The target was an acylphosphatase from Megamonas: MTDVKRYKAILTGRVQGVGLRFFTMENASKLGLTGWVKNMADGTVHLEVQGEDSVITEFVNIIKKGNFIINVETFDAEEIPVIEEEKAFIIRN

The starting binder was a nanobody (VHH) of 115 residues: QLQLVESGGGLVQAGGSMRLSCAASRNFDYYIMGWHRQAPGKQRELVAKIIVDMRVYADSVKGRFTISRDNTKNTVYLQMNSLKVEDTAVYYCAAYSSSLGRYYWGQGTQVTVSS

A model of the two together, with the target as the first chain:
């Protein structure tokens, strides 16, 4: 299994003040993904997520579906180097 | 037996725009679709890929290129704006199966950006 990938992404939409960071951390943790999520001053949410592409695909489906309050309009990313020995998905402040 | 056919390439002036299309022979819901390019004497490089609705771009094209897909037409698009001479390459449509660990490639379409 050599297909572990890491992405840094920017999420726009109704993404701050709606519980997205906790929603993201819970679902990433359940899926065994690592990384972090953070609110940005410009109203966007930034995240880094690491894991196998098949699992990241399911994660993206969950985040884009959102819920009644959360609405991710855009989800743009760039592949970045894998971080060895990362063990958790956390919220950053 | 997934087959991919690119179209839309050609000659364009720097600063111009071009849209590439990739028609798949069947539904691609289980694939990560993308565009790669290869300039003369260089290795093939990722340009953009789309994982569900997460769009992943190479740094060199971020802000200028947009990947999209239309699942009802089994088609993936690459909208290329603000083209530079450095964007000159053969552009390949790709489908990646993470379950099989393999790529399927189209035949490529030439994009030539003149100054």

The site combined a helical stretch of the target, from D53 to K64, with strand residues K5, Y7 and T74 to E79. It offered hydrophobic surface at Y7, V60, F75 and A77, along with several acidic side chains, and the nanobody met it mainly through CDR2. Numbering runs sequentially along each chain and follows no antibody scheme, and both chains happen to have a D53. All structures and effects on binding here are computed predictions, and none was measured.

In round 1, the model suggested that R55G greatly hindered recognition of the target. In the starting design, CDR2 residue R55 made backbone hydrogen bonds with target F75 and A77, as paired strands do, and a salt bridge with target D76. With glycine, the binder could not be placed reliably. Losing the charge and loosening the backbone may both have contributed.

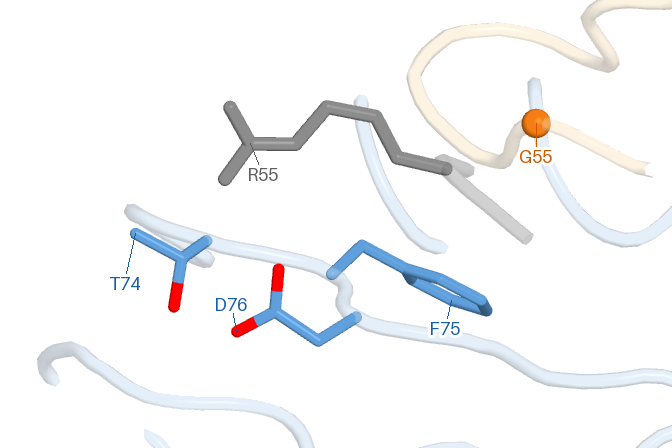
R55G is shown near target T74, F75 and D76, with the old side chain in gray, the new one in orange and target residues in blue. The close-ups each come from a single predicted structure, whose polar contacts are dashed; the description keeps to bonds found in a majority of the models.

The M54I variant of round 2 was predicted to bind far less avidly than the start, still the best design so far. M54, in CDR2, lay against target Y7, V60, F75 and A77, whereas isoleucine gave no dependable complex. Both residues are hydrophobic, so this patch probably suited the flexible, unbranched shape of methionine.

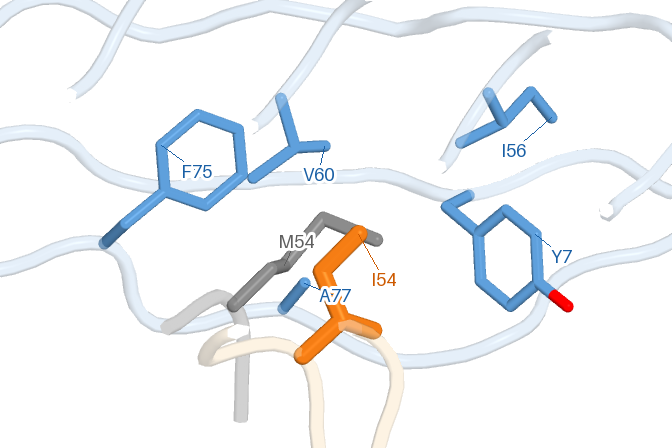
M54I is shown with target Y7, I56, V60, F75 and A77.

Swapping in I51L in round 3 gave a much weaker predicted binder. CDR2 residue I51 rested on target Y7 and T57, and leucine left the binding mode uncertain. The two side chains are the same size but branch at different carbons, which suggested a fit sensitive to shape.

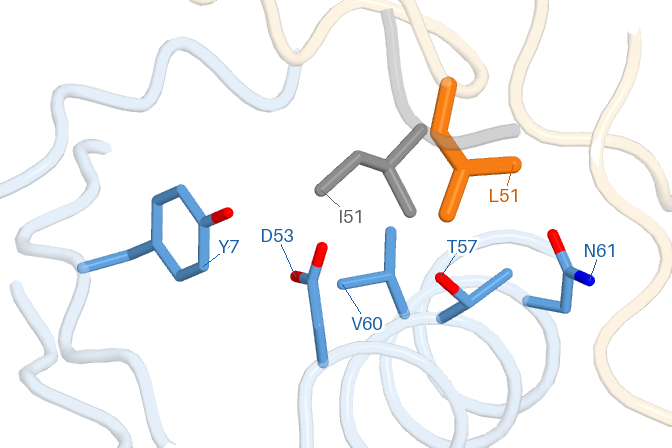
I51L is shown with target Y7, D53, T57, V60 and N61.

In round 4, the R55S substitution sharply reduced computed affinity. Serine is less flexible than glycine, yet it too yielded no trustworthy complex. That pointed toward the arginine side chain itself, perhaps through its pairing with target D76.

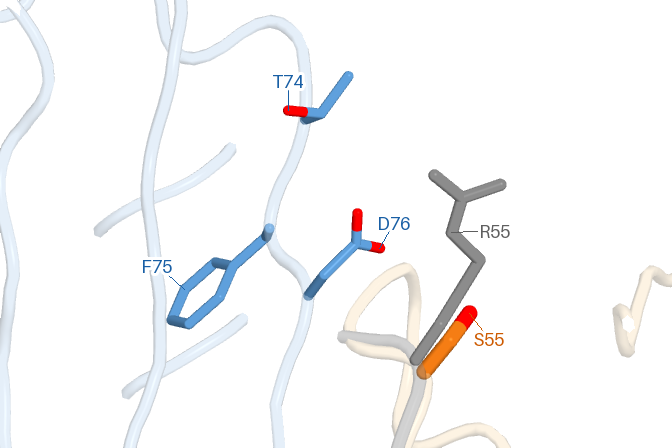
R55S is shown with target T74, F75 and D76.

In round 5, S98T was predicted to enhance affinity compared with the start, and it was carried forward. In CDR3, S98 touched only target S54, while threonine also reached target D53. Threonine keeps the hydroxyl and adds a methyl group, which plausibly filled a little space against the helix.

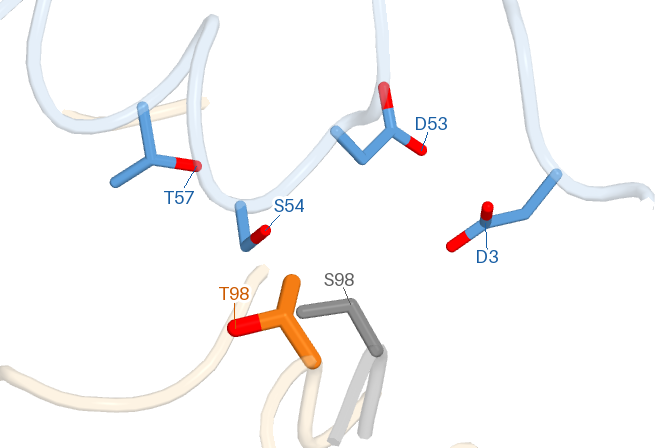
S98T is shown with target D3, D53, S54 and T57.

All told, the K49F variant of round 6 was modelled as binding far more weakly than the best design so far. CDR2 residue K49 lay against target Y7 and hydrogen-bonded to it. Although close to the like charge of target K5, it also formed a salt bridge, with target E79 at the start and target D53 once T98 was present. Phenylalanine can supply neither polar interaction, which may explain why no clear binding mode emerged.

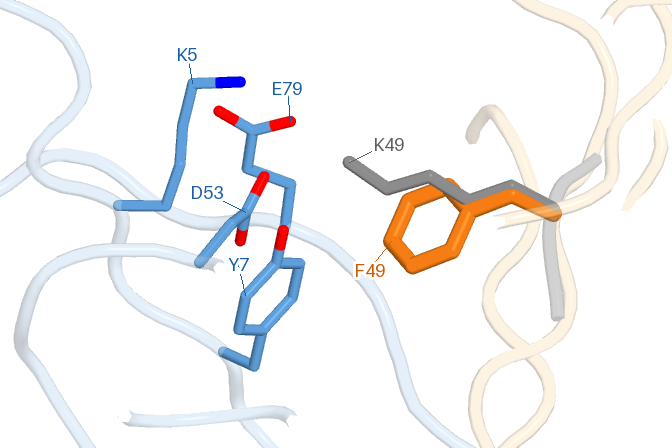
K49F is laid onto the earlier design's pose, beside target K5, Y7, D53 and E79.

For round 7, the model suggested that I32K severely hindered recognition. I32, in CDR1, leaned on target D53. A lysine beside an aspartate might look attractive, but the complex became uncertain. A compact nonpolar side chain may have fitted better, particularly as binder K49 already paired with that aspartate.

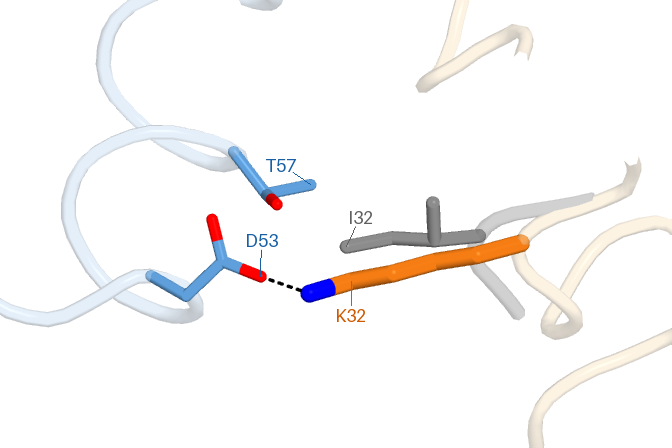
I32K is shown with target D53 and T57.

The D53Q variant of round 8 was expected to bind far less avidly than the best design so far. The binder's D53, in CDR2, sat against target K64, and the glutamine variant found no convincing placement. A short acidic residue may have suited the nearby positive charge, although no salt bridge was seen.

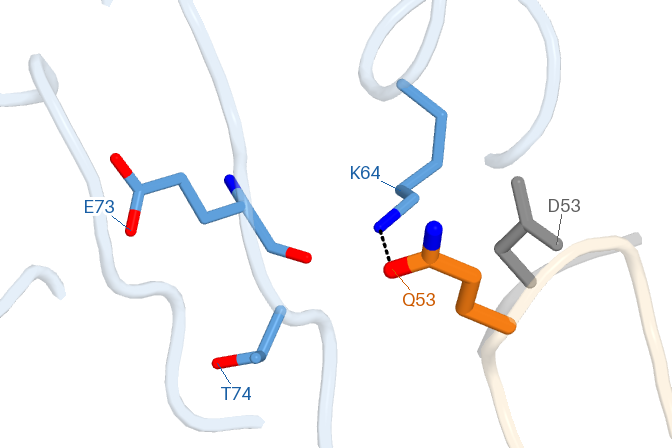
Binder mutation D53Q is shown with target K64, E73 and T74.

With K49R swapped in for round 9, the nanobody ended up a much weaker binder in the prediction. Arginine kept the charge, but its contacts could not be established. Taken with K49F, this suggested that the space beside target Y7 called for lysine's slim shape as well as its charge.

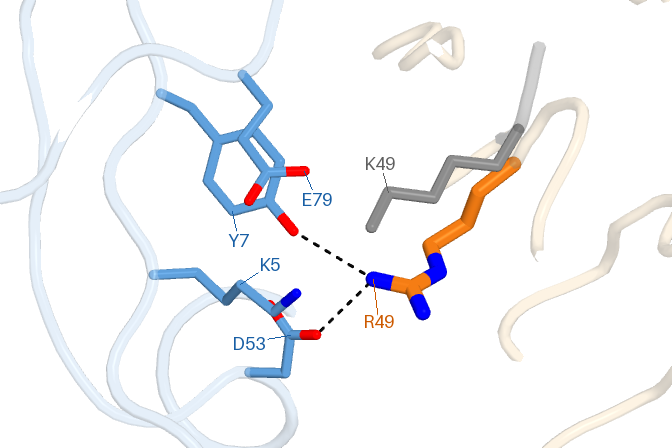
K49R is shown with target K5, Y7, D53 and E79.

In round 10, the G101K substitution enhanced predicted affinity and joined S98T in the best design so far. G101, in CDR3, had no consistent contact, and lysine only grazed target E52. So faint a contact explains little, though a positive charge near acidic surface, or a less flexible loop, could have helped.

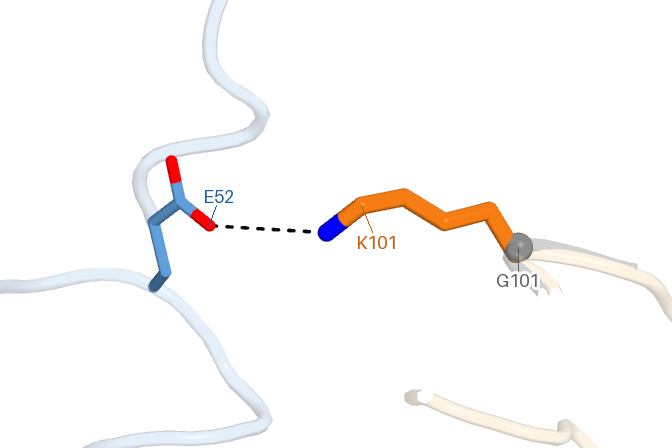
G101K is shown with target E52.

Round 11 applied I51L to this updated design, and it was predicted to reduce affinity greatly by comparison. Where isoleucine had packed against target Y7 and T57, leucine merely brushed target D53, I56, T57 and V60. The loss of contact with Y7 supported the argument from shape in round 3.

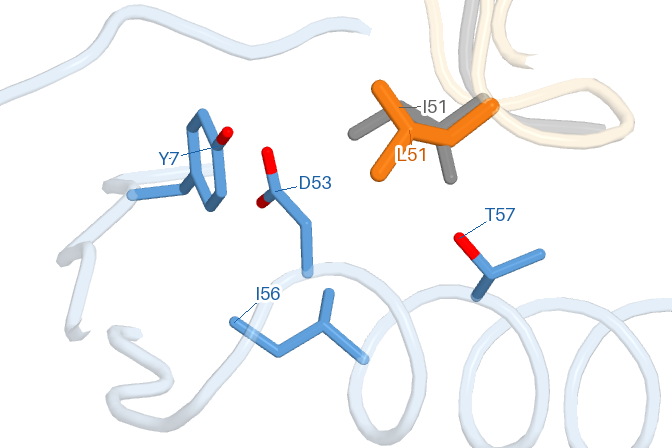
I51L is shown with target Y7, D53, I56 and T57.

Overall, the V56I variant of round 12 bound more weakly in the model. Either side chain at this CDR2 position contacted target Y7, A77 and E78. Elsewhere, however, binder K49 lost its salt bridge with target D53, and binder Y57 lost its backbone hydrogen bond with target A77. The extra carbon may have nudged the surrounding interface out of position.

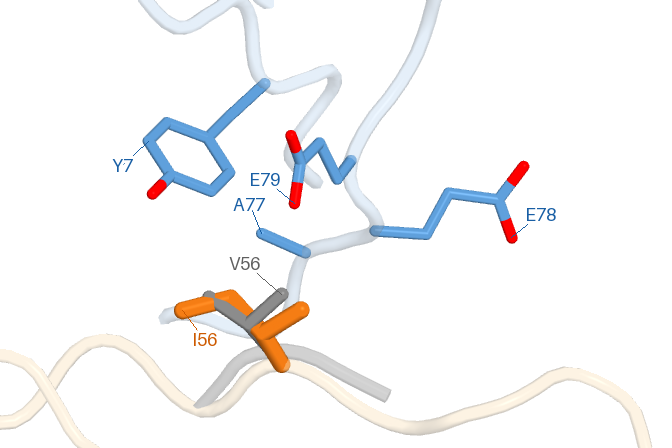
V56I is shown with target Y7, A77, E78 and E79.

In round 13, the model suggested that T98A hindered recognition. Alanine kept the contact with target S54 but gave up target D53, leaving the same footprint as serine. Both smaller residues fared worse than threonine, consistent with a benefit from its added bulk.

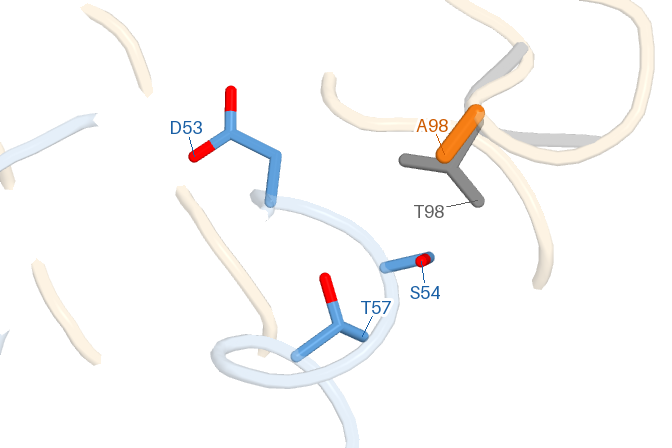
T98A is shown with target D53, S54 and T57.

The Y57H variant of round 14 was predicted to bind more avidly than the best design so far, and the mutation was kept alongside S98T and G101K. Tyrosine and histidine at this CDR2 position made the same backbone hydrogen bond with target A77. Histidine is smaller and more polar, but the contacts did not explain the gain.

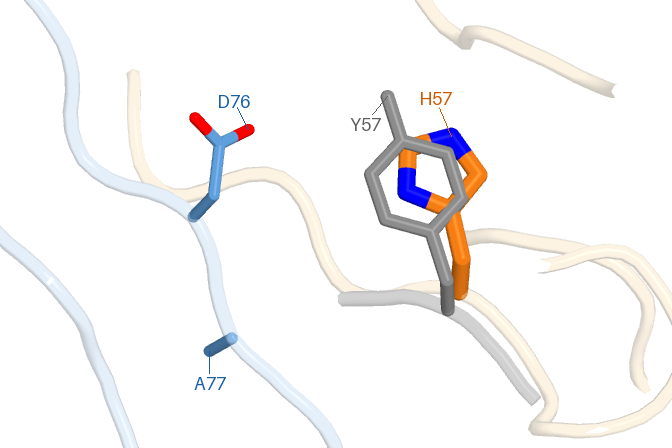
Y57H is shown with target D76 and A77.

Swapping in R55N in round 15 produced a far weaker predicted binder. Asparagine preserved the backbone hydrogen bonds with target F75 and A77 but lacked the salt bridge with target D76. This separated the roles of backbone and side chain: glycine, serine and asparagine all removed the positive charge, making it the likeliest common cause.

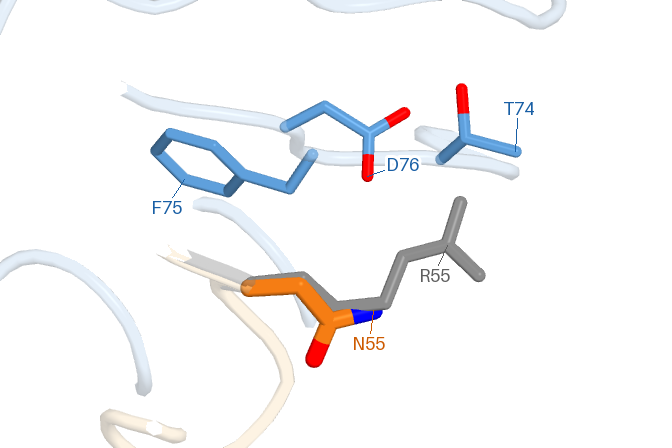
R55N is shown with target T74, F75 and D76.

In round 16, the binder's D53H substitution greatly reduced modelled affinity. Histidine still lay against target K64, so contact alone did not account for the drop. Like glutamine, it is larger than aspartate and lacks the negative charge, and either difference could have mattered.

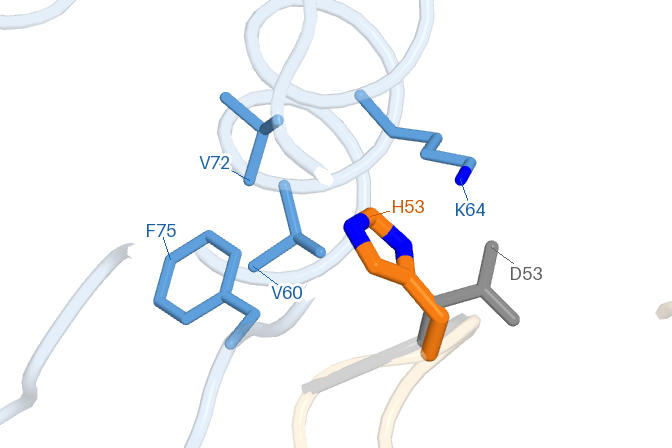
Binder mutation D53H is shown with target V60, K64, V72 and F75.

In round 17, I51D was predicted to reduce affinity steeply compared with the best design so far. The packing against target Y7 and T57 gave way to an ill-defined complex. Aspartate offers little nonpolar surface, and burying its charge near target D53 would probably have been costly.

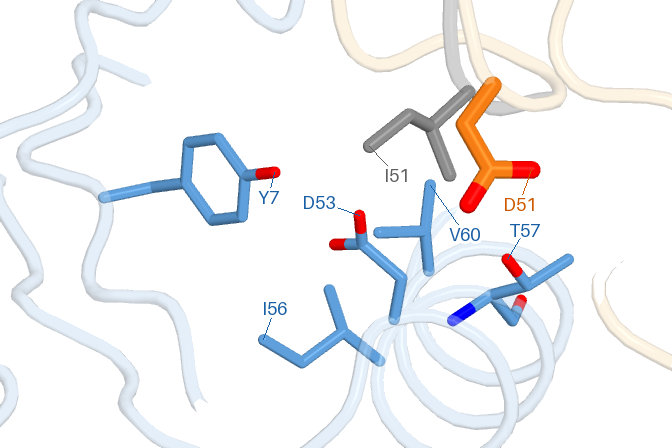
I51D is laid onto the earlier design's pose, beside target Y7, D53, I56, T57 and V60.

The best design overall was Y57H+S98T+G101K: QLQLVESGGGLVQAGGSMRLSCAASRNFDYYIMGWHRQAPGKQRELVAKIIVDMRVHADSVKGRFTISRDNTKNTVYLQMNSLKVEDTAVYYCAAYSTSLKRYYWGQGTQVTVSS

It was predicted to bind far better than the start, and its interface was modelled with confidence. In this complex, binder K101 lay against target D3 and formed a salt bridge with it, an interaction not seen when the lysine was introduced.

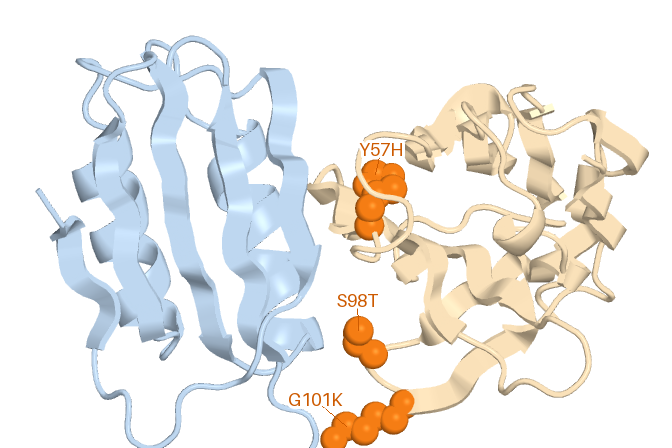
The whole final complex is shown with the target in pale blue, the binder in pale orange and the side chains of Y57H+S98T+G101K as orange spheres.

For this target, the predictions favor an interface carried by CDR2. Its nonpolar center calls for particular shapes: β-branched I51 against target Y7 and T57, flexible M54 against target Y7, V60, F75 and A77, and small V56 beside them. The backbone at binder positions 55 and 57 pairs with the target strand, with histidine preferred to tyrosine at 57. Around this center, the favored binder residues complement the target's charges, with R55 at target D76, K49 at target D53, and the binder's D53 near target K64. Outside CDR2, the predictions favor nonpolar I32 and compact T98 against the helix, and lysine at 101 near acidic surface.

They disfavor removing the charges at binder positions 49, 53 and 55, adding charge at 32 or 51, and shrinking T98. They also argue against assuming that a conservative mutation is harmless, since I51L, M54I, K49R and V56I all lowered predicted binding.